Replacements in a minibinder against a bacterial activator of HSP90 ATPase

The target was a bacterial activator of HSP90 ATPase, with this sequence: MSNQSEANNRTVTLKRTFNAPIKLVWEAWTHSEHIAQWWGPKGMNTKVIEHDFRVGGKWKYAMQMPDGNEFISDGVYLEIVKFEKICSSANFKPMTEGVEIQALFEENGDKTNFTFNVVHPTEEYCEQQTKMGIMNGWGSVFDRLGEFLEEK

The starting binder had this sequence: SIPPGERERLARAFRRLIRDMERNVAGKKVEATPEEMTDESQRVIREFAAYNPAYEPLRHAGRSAVVLYDILKDILRTLEAM

Co-folded model of the target and the binder:
């Protein structure tokens, strides 16, 4: 549990083992109604604006604030290998932009080993993002995903 | 509603946090660590939510710097419009 993230030149890595079979974990990433339940802050509305789950398709999610303001995250799917890999570009402007996120899945009996990579355009940007604490944010997101999976 | 003195104190706290996070992203020196910025962000958001029930769910916004920054900016805009 203590080794939940790793870094290299341009890539920061986070790992989890989810207490759910790989099919359920896959569906949590691929069905828009599931995305809406775990992607954003707990107790907040995440609106799925786009979720065209195919190579070249776009995804776009909005976190809705109580005053009606919205914060957008978006990307384009780059590679999809069923039950193995989902790669996309990703933007979370203005704090993070121009990264590639890679979700990797591997069966582990009735559980799923999950590896998440964030690939940055340069080593300098990766160092900046790491100093900003971006992996604590991703850690929280995947804790929420784990909770969602165990409720299913 | 929020007392004028509390509104100004919170606005200053939000401005400082936003500035620190922006400086950190820009590669400038900031004395607060990412964990300290996250902890303080959650604290001031909770303080604001105590005065504005519509924002109560944001007390649980997690530790994502991206999400916290967006929330801080939105609340600051609200505080300054008062």
């Amino acid at each position: 549990m203590s080794n939940q993230s790793e870094a290299n030149n341009r890539t920061v890595t986070l790992k989890r083992t989810f207490n759910a079979p790989i099919k359920l974990v896959w569906e949590a990433w691929t069905h828009s109604e599931h995305i809406a339940q775990w992607w954003g802050p707990k107790g907040m509305n995440t609106k799925v604006i786009e979720h065209d789950f195919r190579v070249g398709g776009k995804w776009k999610y909005a976190m809705q604030m109580p005053d009606g303001n919205e914060f957008i995250s978006d990307g384009v799917y780059l590679e999809i290998v069923k039950f193995e890999k989902i790669c996309s570009s990703a933007n979370f402007k203005p704090m993070t932009e121009g990264v590639e996120i890679q979700a990797l899945f591997e069966e582990n009996g009735d559980k799923t080993n999950f590896t998440f990579n964030v690939v940055h355009p340069t080593e300098e940007y990766c160092e900046q993002q790491t100093k900003m604490g971006i992996m604590n944010g991703w850690g929280s997101v995947f804790d929420r995903l784990g909770e969602f999976l165990e409720e299913k | 509603s929020i007392p004028p003195g509390e509104r100004e104190r919170l606005a200053r706290a939000f401005r400082r946090l936003i500035r620190d996070m922006e400086r950190n992203v820009a590669g400038k020196k900031v004395e607060a660590t990412p964990e300290e910025m996250t902890d303080e962000s959650q604290r001031v958001i909770r303080e604001f939510a105590a005065y504005n029930p519509a924002y109560e769910p944001l007390r649980h916004a997690g530790r994502s710097a991206v999400v916290l920054y967006d929330i801080l900016k939105d609340i600051l805009r609200t505080l300054e419009a008062m």

All structures and binding effects described here were predicted by computation, and none was measured.

The first variant carried A54L, in a binder loop where alanine only grazed target P66. It came out behind the starting design in the prediction and could not be placed reliably on the target. Leucine may have been too bulky for this spot. The starting design remained the template, the best design so far and the basis for the next variant.

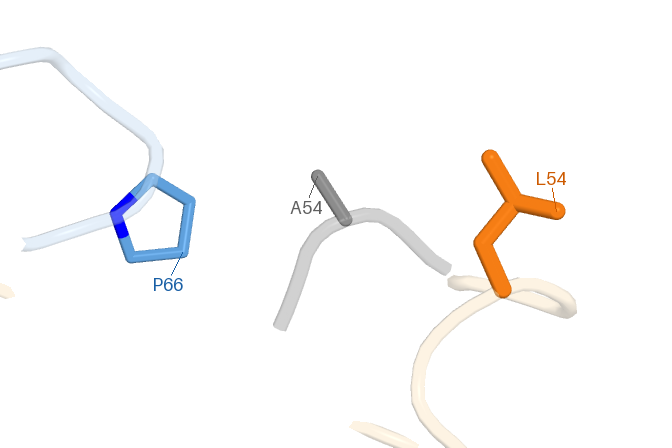
A54L near target P66, overlaid on the template's pose, with the old side chain gray, the new one orange and target residues blue. Throughout, dashed lines are the polar contacts of just the one model drawn; the description keeps to bonds found in a majority of the models.

A61R replaced another loop alanine, which lightly touched target P41. This variant was inferior by the score and was set aside. No dependable binding arrangement emerged, so it is only an inference that a long, charged side chain fitted poorly against this target loop.

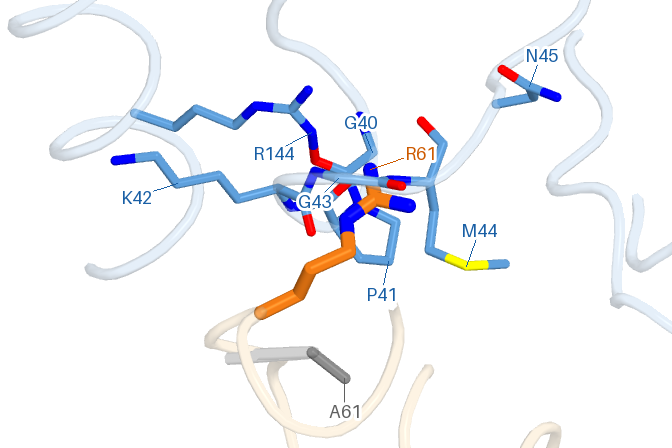
A61R overlaid on the template's pose, near target P41, K42 and R144.

P34E and V66I were tried together. Binder P34, in helix 2, lay against target K131, M132 and G133, while V66, in helix 3, rested on target F92. The pair underperformed in silico, and its position on the target was uncertain. Neither replacement could be blamed individually, and neither was kept.

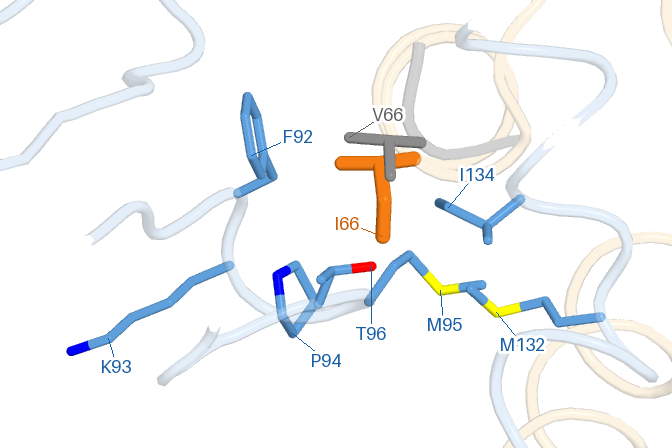
V66I overlaid on the template's pose, near target F92, M95 and I134.

D70P changed a helix 3 aspartate that sat against target F71. The variant was far superior by the score and became the template. Proline kept the F71 contact and added target M65, and the backbone of binder A65 gained a hydrogen bond to that of target M132, although binder Y55 lost its hydrogen bond to target D67. Burying a carboxylate against nonpolar side chains is costly, so proline's compact hydrocarbon ring probably suited this patch much better.

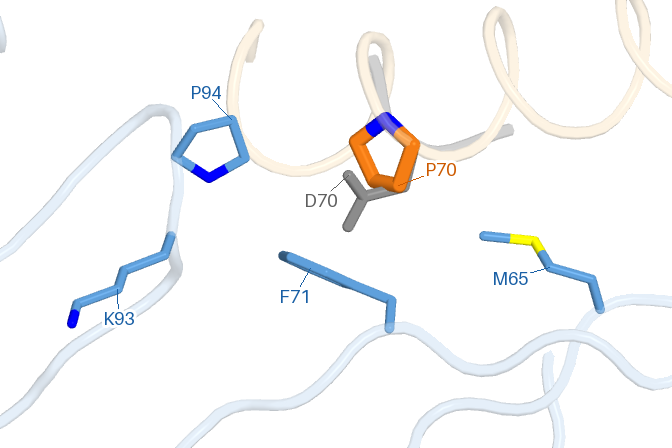
D70P with target M65, F71 and P94.

The next variant combined V66F and D74R. Binder V66 now touched target F71, F92 and M95; D74 touched target M65, hydrogen-bonded to N69 and lay near the like-charged D67. The variant was expected to be a weaker binder and was dropped. R74 formed a salt bridge with target D67, but F66 left the aromatic residues for target M132, G133 and I134, retaining M95. The large ring may have disturbed the fit enough to outweigh the new charge pair.

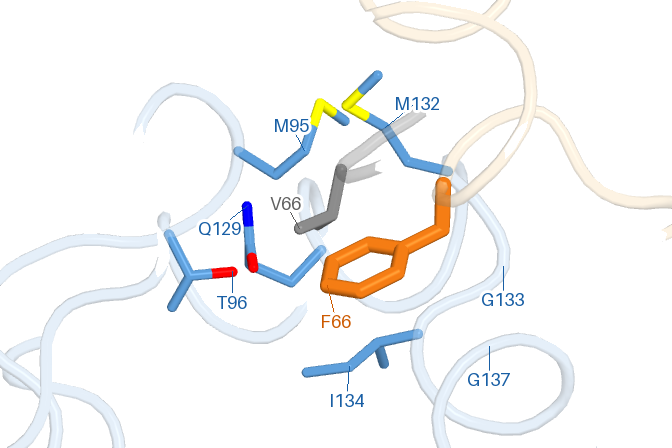
V66F with target M95, M132, G133 and I134.

H60W replaced a loop histidine at the fringe of target K42. It came out about level in the prediction, so the template stayed. Tryptophan likewise only brushed K42, and binder V66 lost contact with target F71. The larger ring apparently found little extra surface to cover.

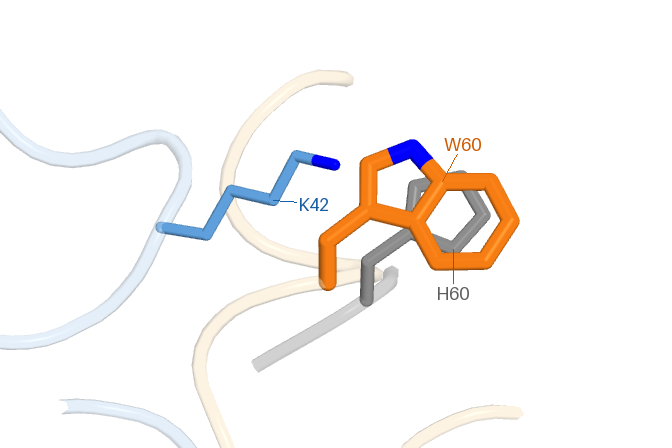
H60W beside target K42.

P34E was then tried alone, where the template's proline touched target K131. It was inferior by the score and was not kept. Glutamate still lay against K131 but formed no salt bridge. Contacts shifted elsewhere, with binder V66 losing target F71 and F92, and binder P70 losing target M65. The rigid proline may have helped keep the binder seated.

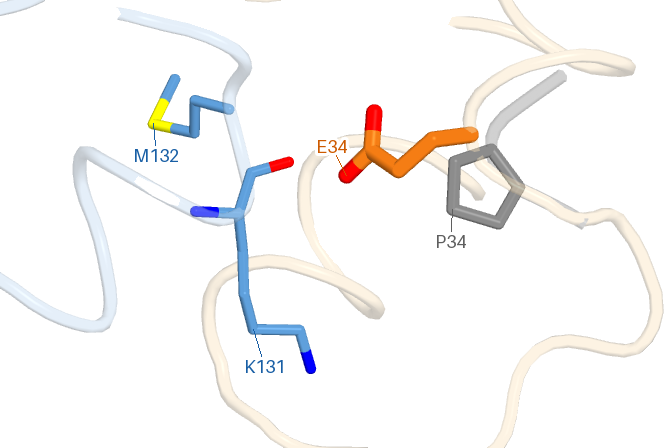
P34E near target K131 and M132, with the old binder overlaid on the new pose.

D74S replaced the aspartate that touched target M65, bonded to N69 and sat close to D67. The variant came out ahead in the prediction and became the template, now carrying D70P and D74S. Serine kept the M65 contact and hydrogen-bonded to D67. Elsewhere, binder M21 reached target M95, while binder I71 left M65. Exchanging repulsion between carboxylates for a hydrogen bond was the likely benefit.

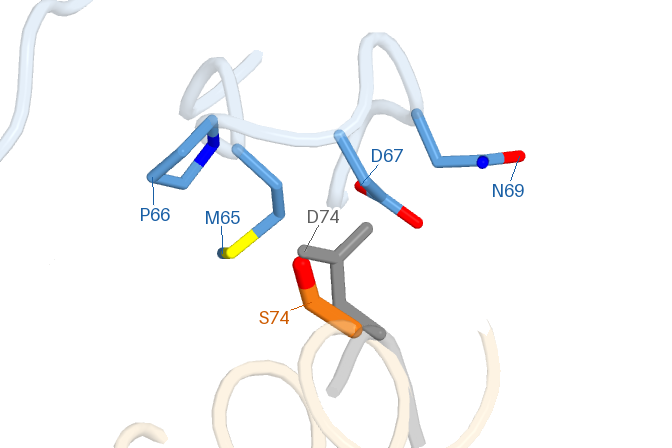
D74S with target M65, D67 and N69.

Y69V shortened a helix 3 residue whose ring covered target P94 and M95. It was expected to hurt greatly and was rejected. Valine reached only M95, and binder M21 lost its own contact with that methionine. Aromatic rings stack well on proline, and valine was probably too short to stand in for one.

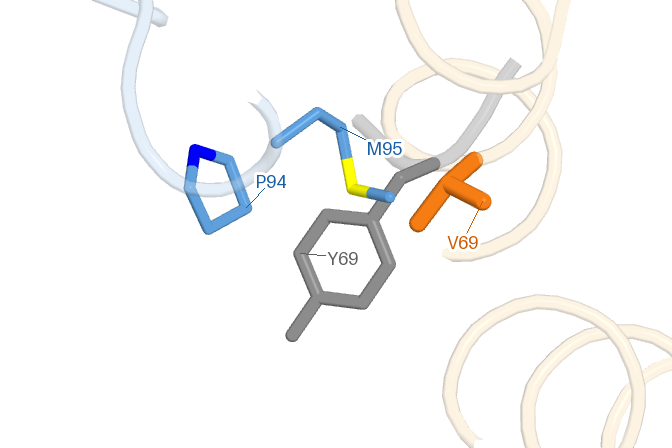
Y69V with target P94 and M95.

Another variant paired L58F with Y69V. Loop residue L58 lay across target G43, M44 and P66, and Y69 again covered target P94 and M95. The pair came out far behind in the prediction and was discarded. F58 retained M44 and P66, while V69 made no lasting contact. Losing the tyrosine could account for this result, leaving the effect of L58F unclear.

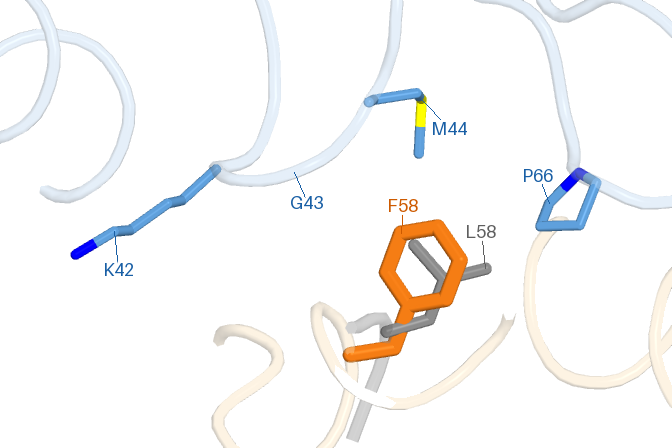
L58F with target G43, M44 and P66.

S74F and R77I changed neighboring polar positions on helix 3. Binder S74 touched target M65 and hydrogen-bonded to D67, while R77 formed a salt bridge with target D67 and leaned on N69. The variant was far inferior by the score and was not adopted. No trustworthy complex was obtained, but the nonpolar side chains plausibly deprived D67 of its polar partners.

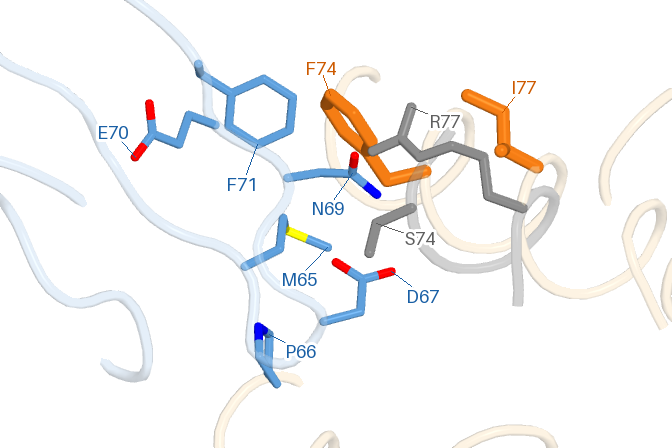
S74F and R77I with target M65, D67, N69 and F71.

V66E and I71Q replaced binder residues resting on target F92 and M44, respectively. The pair underperformed in silico, leaving the template unchanged. Q71 still touched M44, but E66 only skimmed its mostly nonpolar surroundings, including target F92, M95 and I134. Binder R77 also lost its salt bridge. A charge was probably unwelcome at position 66, though I71Q may have contributed.

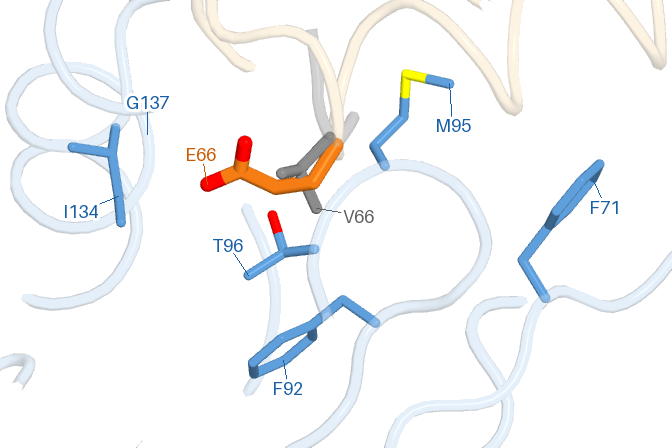
V66E with target F71, F92, M95 and I134.

V66L alone made a milder change to the valine on target F92. It was expected to hurt, and valine stayed. Leucine preserved the F92 contact, while binder P34 gained target M132 and binder P70 gained target M63, so the contacts did not explain the result. Together with the other replacements here, it suggested a preference for valine's small size.

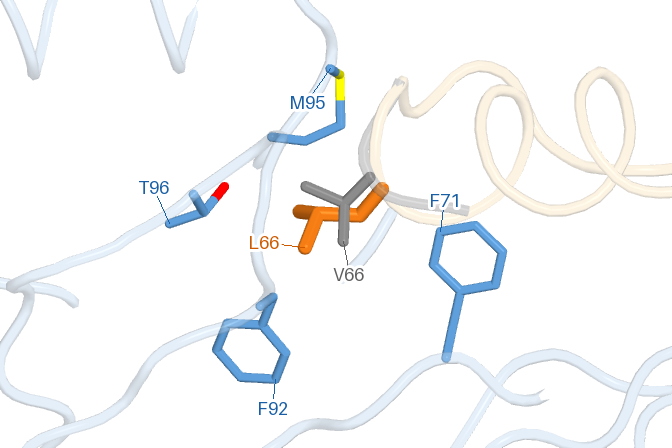
V66L with target F71, F92 and M95.

V25E was combined with Y55S. Binder V25, in helix 1, touched target M95 and M132 and had a backbone hydrogen bond with Q128; loop residue Y55 lay on target P66. The variant was expected to be a much weaker binder and was dropped. Its placement was unreliable. A charge beside the methionines, the loss of a ring against proline, or both could have been responsible.

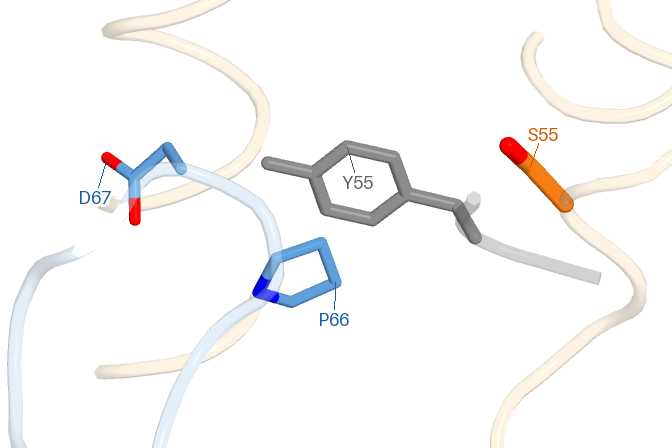
Y55S overlaid on the template's pose, near target P66 and D67.

N24Y and T38I came next. Binder N24, in helix 1, had a backbone hydrogen bond with target Q128, whereas T38, in helix 2, had no consistent partner. The pair outperformed the template in silico, and both replacements were carried forward. Y24 kept the bond and lay against target Q128 and M132. Binder I38, M21, P34 and M37 also gained contact with M132. Enclosing this methionine in nonpolar side chains probably helped, though neither replacement was tested alone.

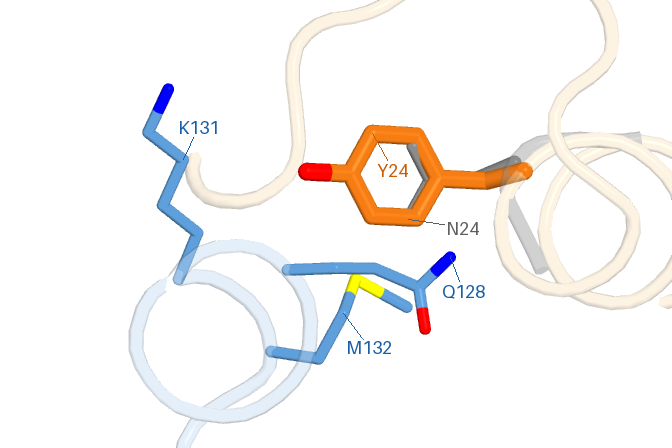
N24Y with target Q128, K131 and M132.

V25M and L58Y were made on this new template. Binder V25 touched target M95 and had its backbone bond with Q128, and L58 touched target M44 and P66. The variant was about equal by the score and was not retained. M25 added target M132 but lost the bond, while Y58 added target M65. Both positions seemed to tolerate larger residues, although opposing effects may have cancelled.

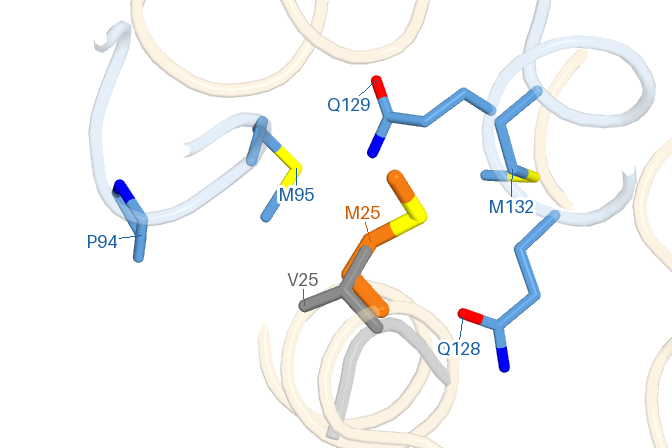
V25M with target M95, Q128 and M132.

Y55F was paired with A65R. Binder Y55 rested on target P66, while A65, in helix 3, sat against target M95 and M132 and shared a backbone hydrogen bond with the latter. The variant came out behind in the prediction. Those contacts survived, and R65 added contact with target I134 and hydrogen bonds to T96 and Q129, so the contacts gave no clear explanation. Partly burying arginine, or removing the tyrosine hydroxyl, may have carried a cost.

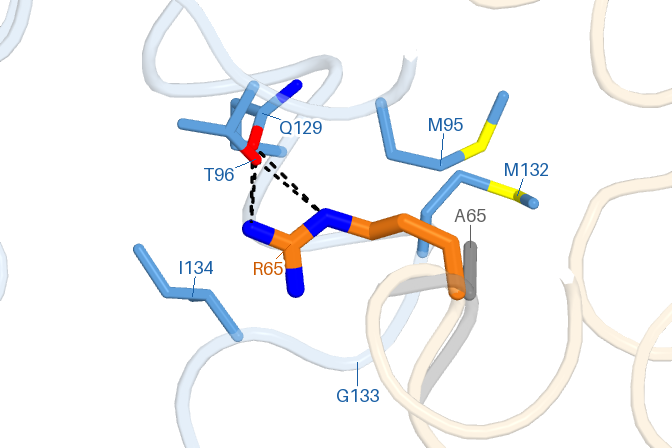
A65R with target M95, T96, Q129 and M132.

The best design overall carried N24Y, T38I, D70P and D74S. It was far superior to the start by the score, and its interface was predicted with confidence.

Its sequence was: SIPPGERERLARAFRRLIRDMERYVAGKKVEATPEEMIDESQRVIREFAAYNPAYEPLRHAGRSAVVLYPILKSILRTLEAM

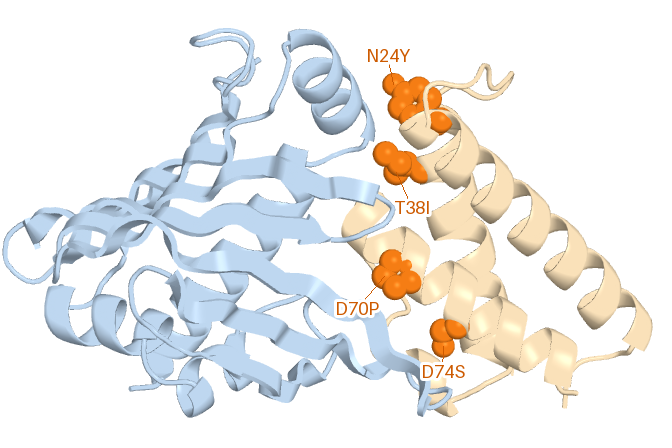
The final complex, with the target pale blue, the binder pale orange and the side chains of N24Y, T38I, D70P and D74S as orange spheres.

The predictions favored a binder that covered the target's methionines and aromatic rings with closely fitting nonpolar side chains. Helix 3 carried much of the interface, with proline at 70 against target M63, M65 and F71, valine at 66 on target F92, and tyrosine at 69 over target P94 and M95. Target M132 was best surrounded by binder M21, Y24, P34, M37 and I38, with a small A65 bonding to its backbone. Target D67 called for polar partners, supplied by serine at binder position 74 and arginine at 77. In the binder loop, Y55 and L58 covered target P66.

The predictions argued against acidic residues at binder positions 34, 70 and 74, against shrinking Y69, and against enlarging A54, A61 or V66. Less certainly, because the evidence came from paired replacements, they also disfavored charges at 25, 65 and 66, and the loss of the polar side chains facing target D67. Additional contacts alone did not ensure stronger predicted binding.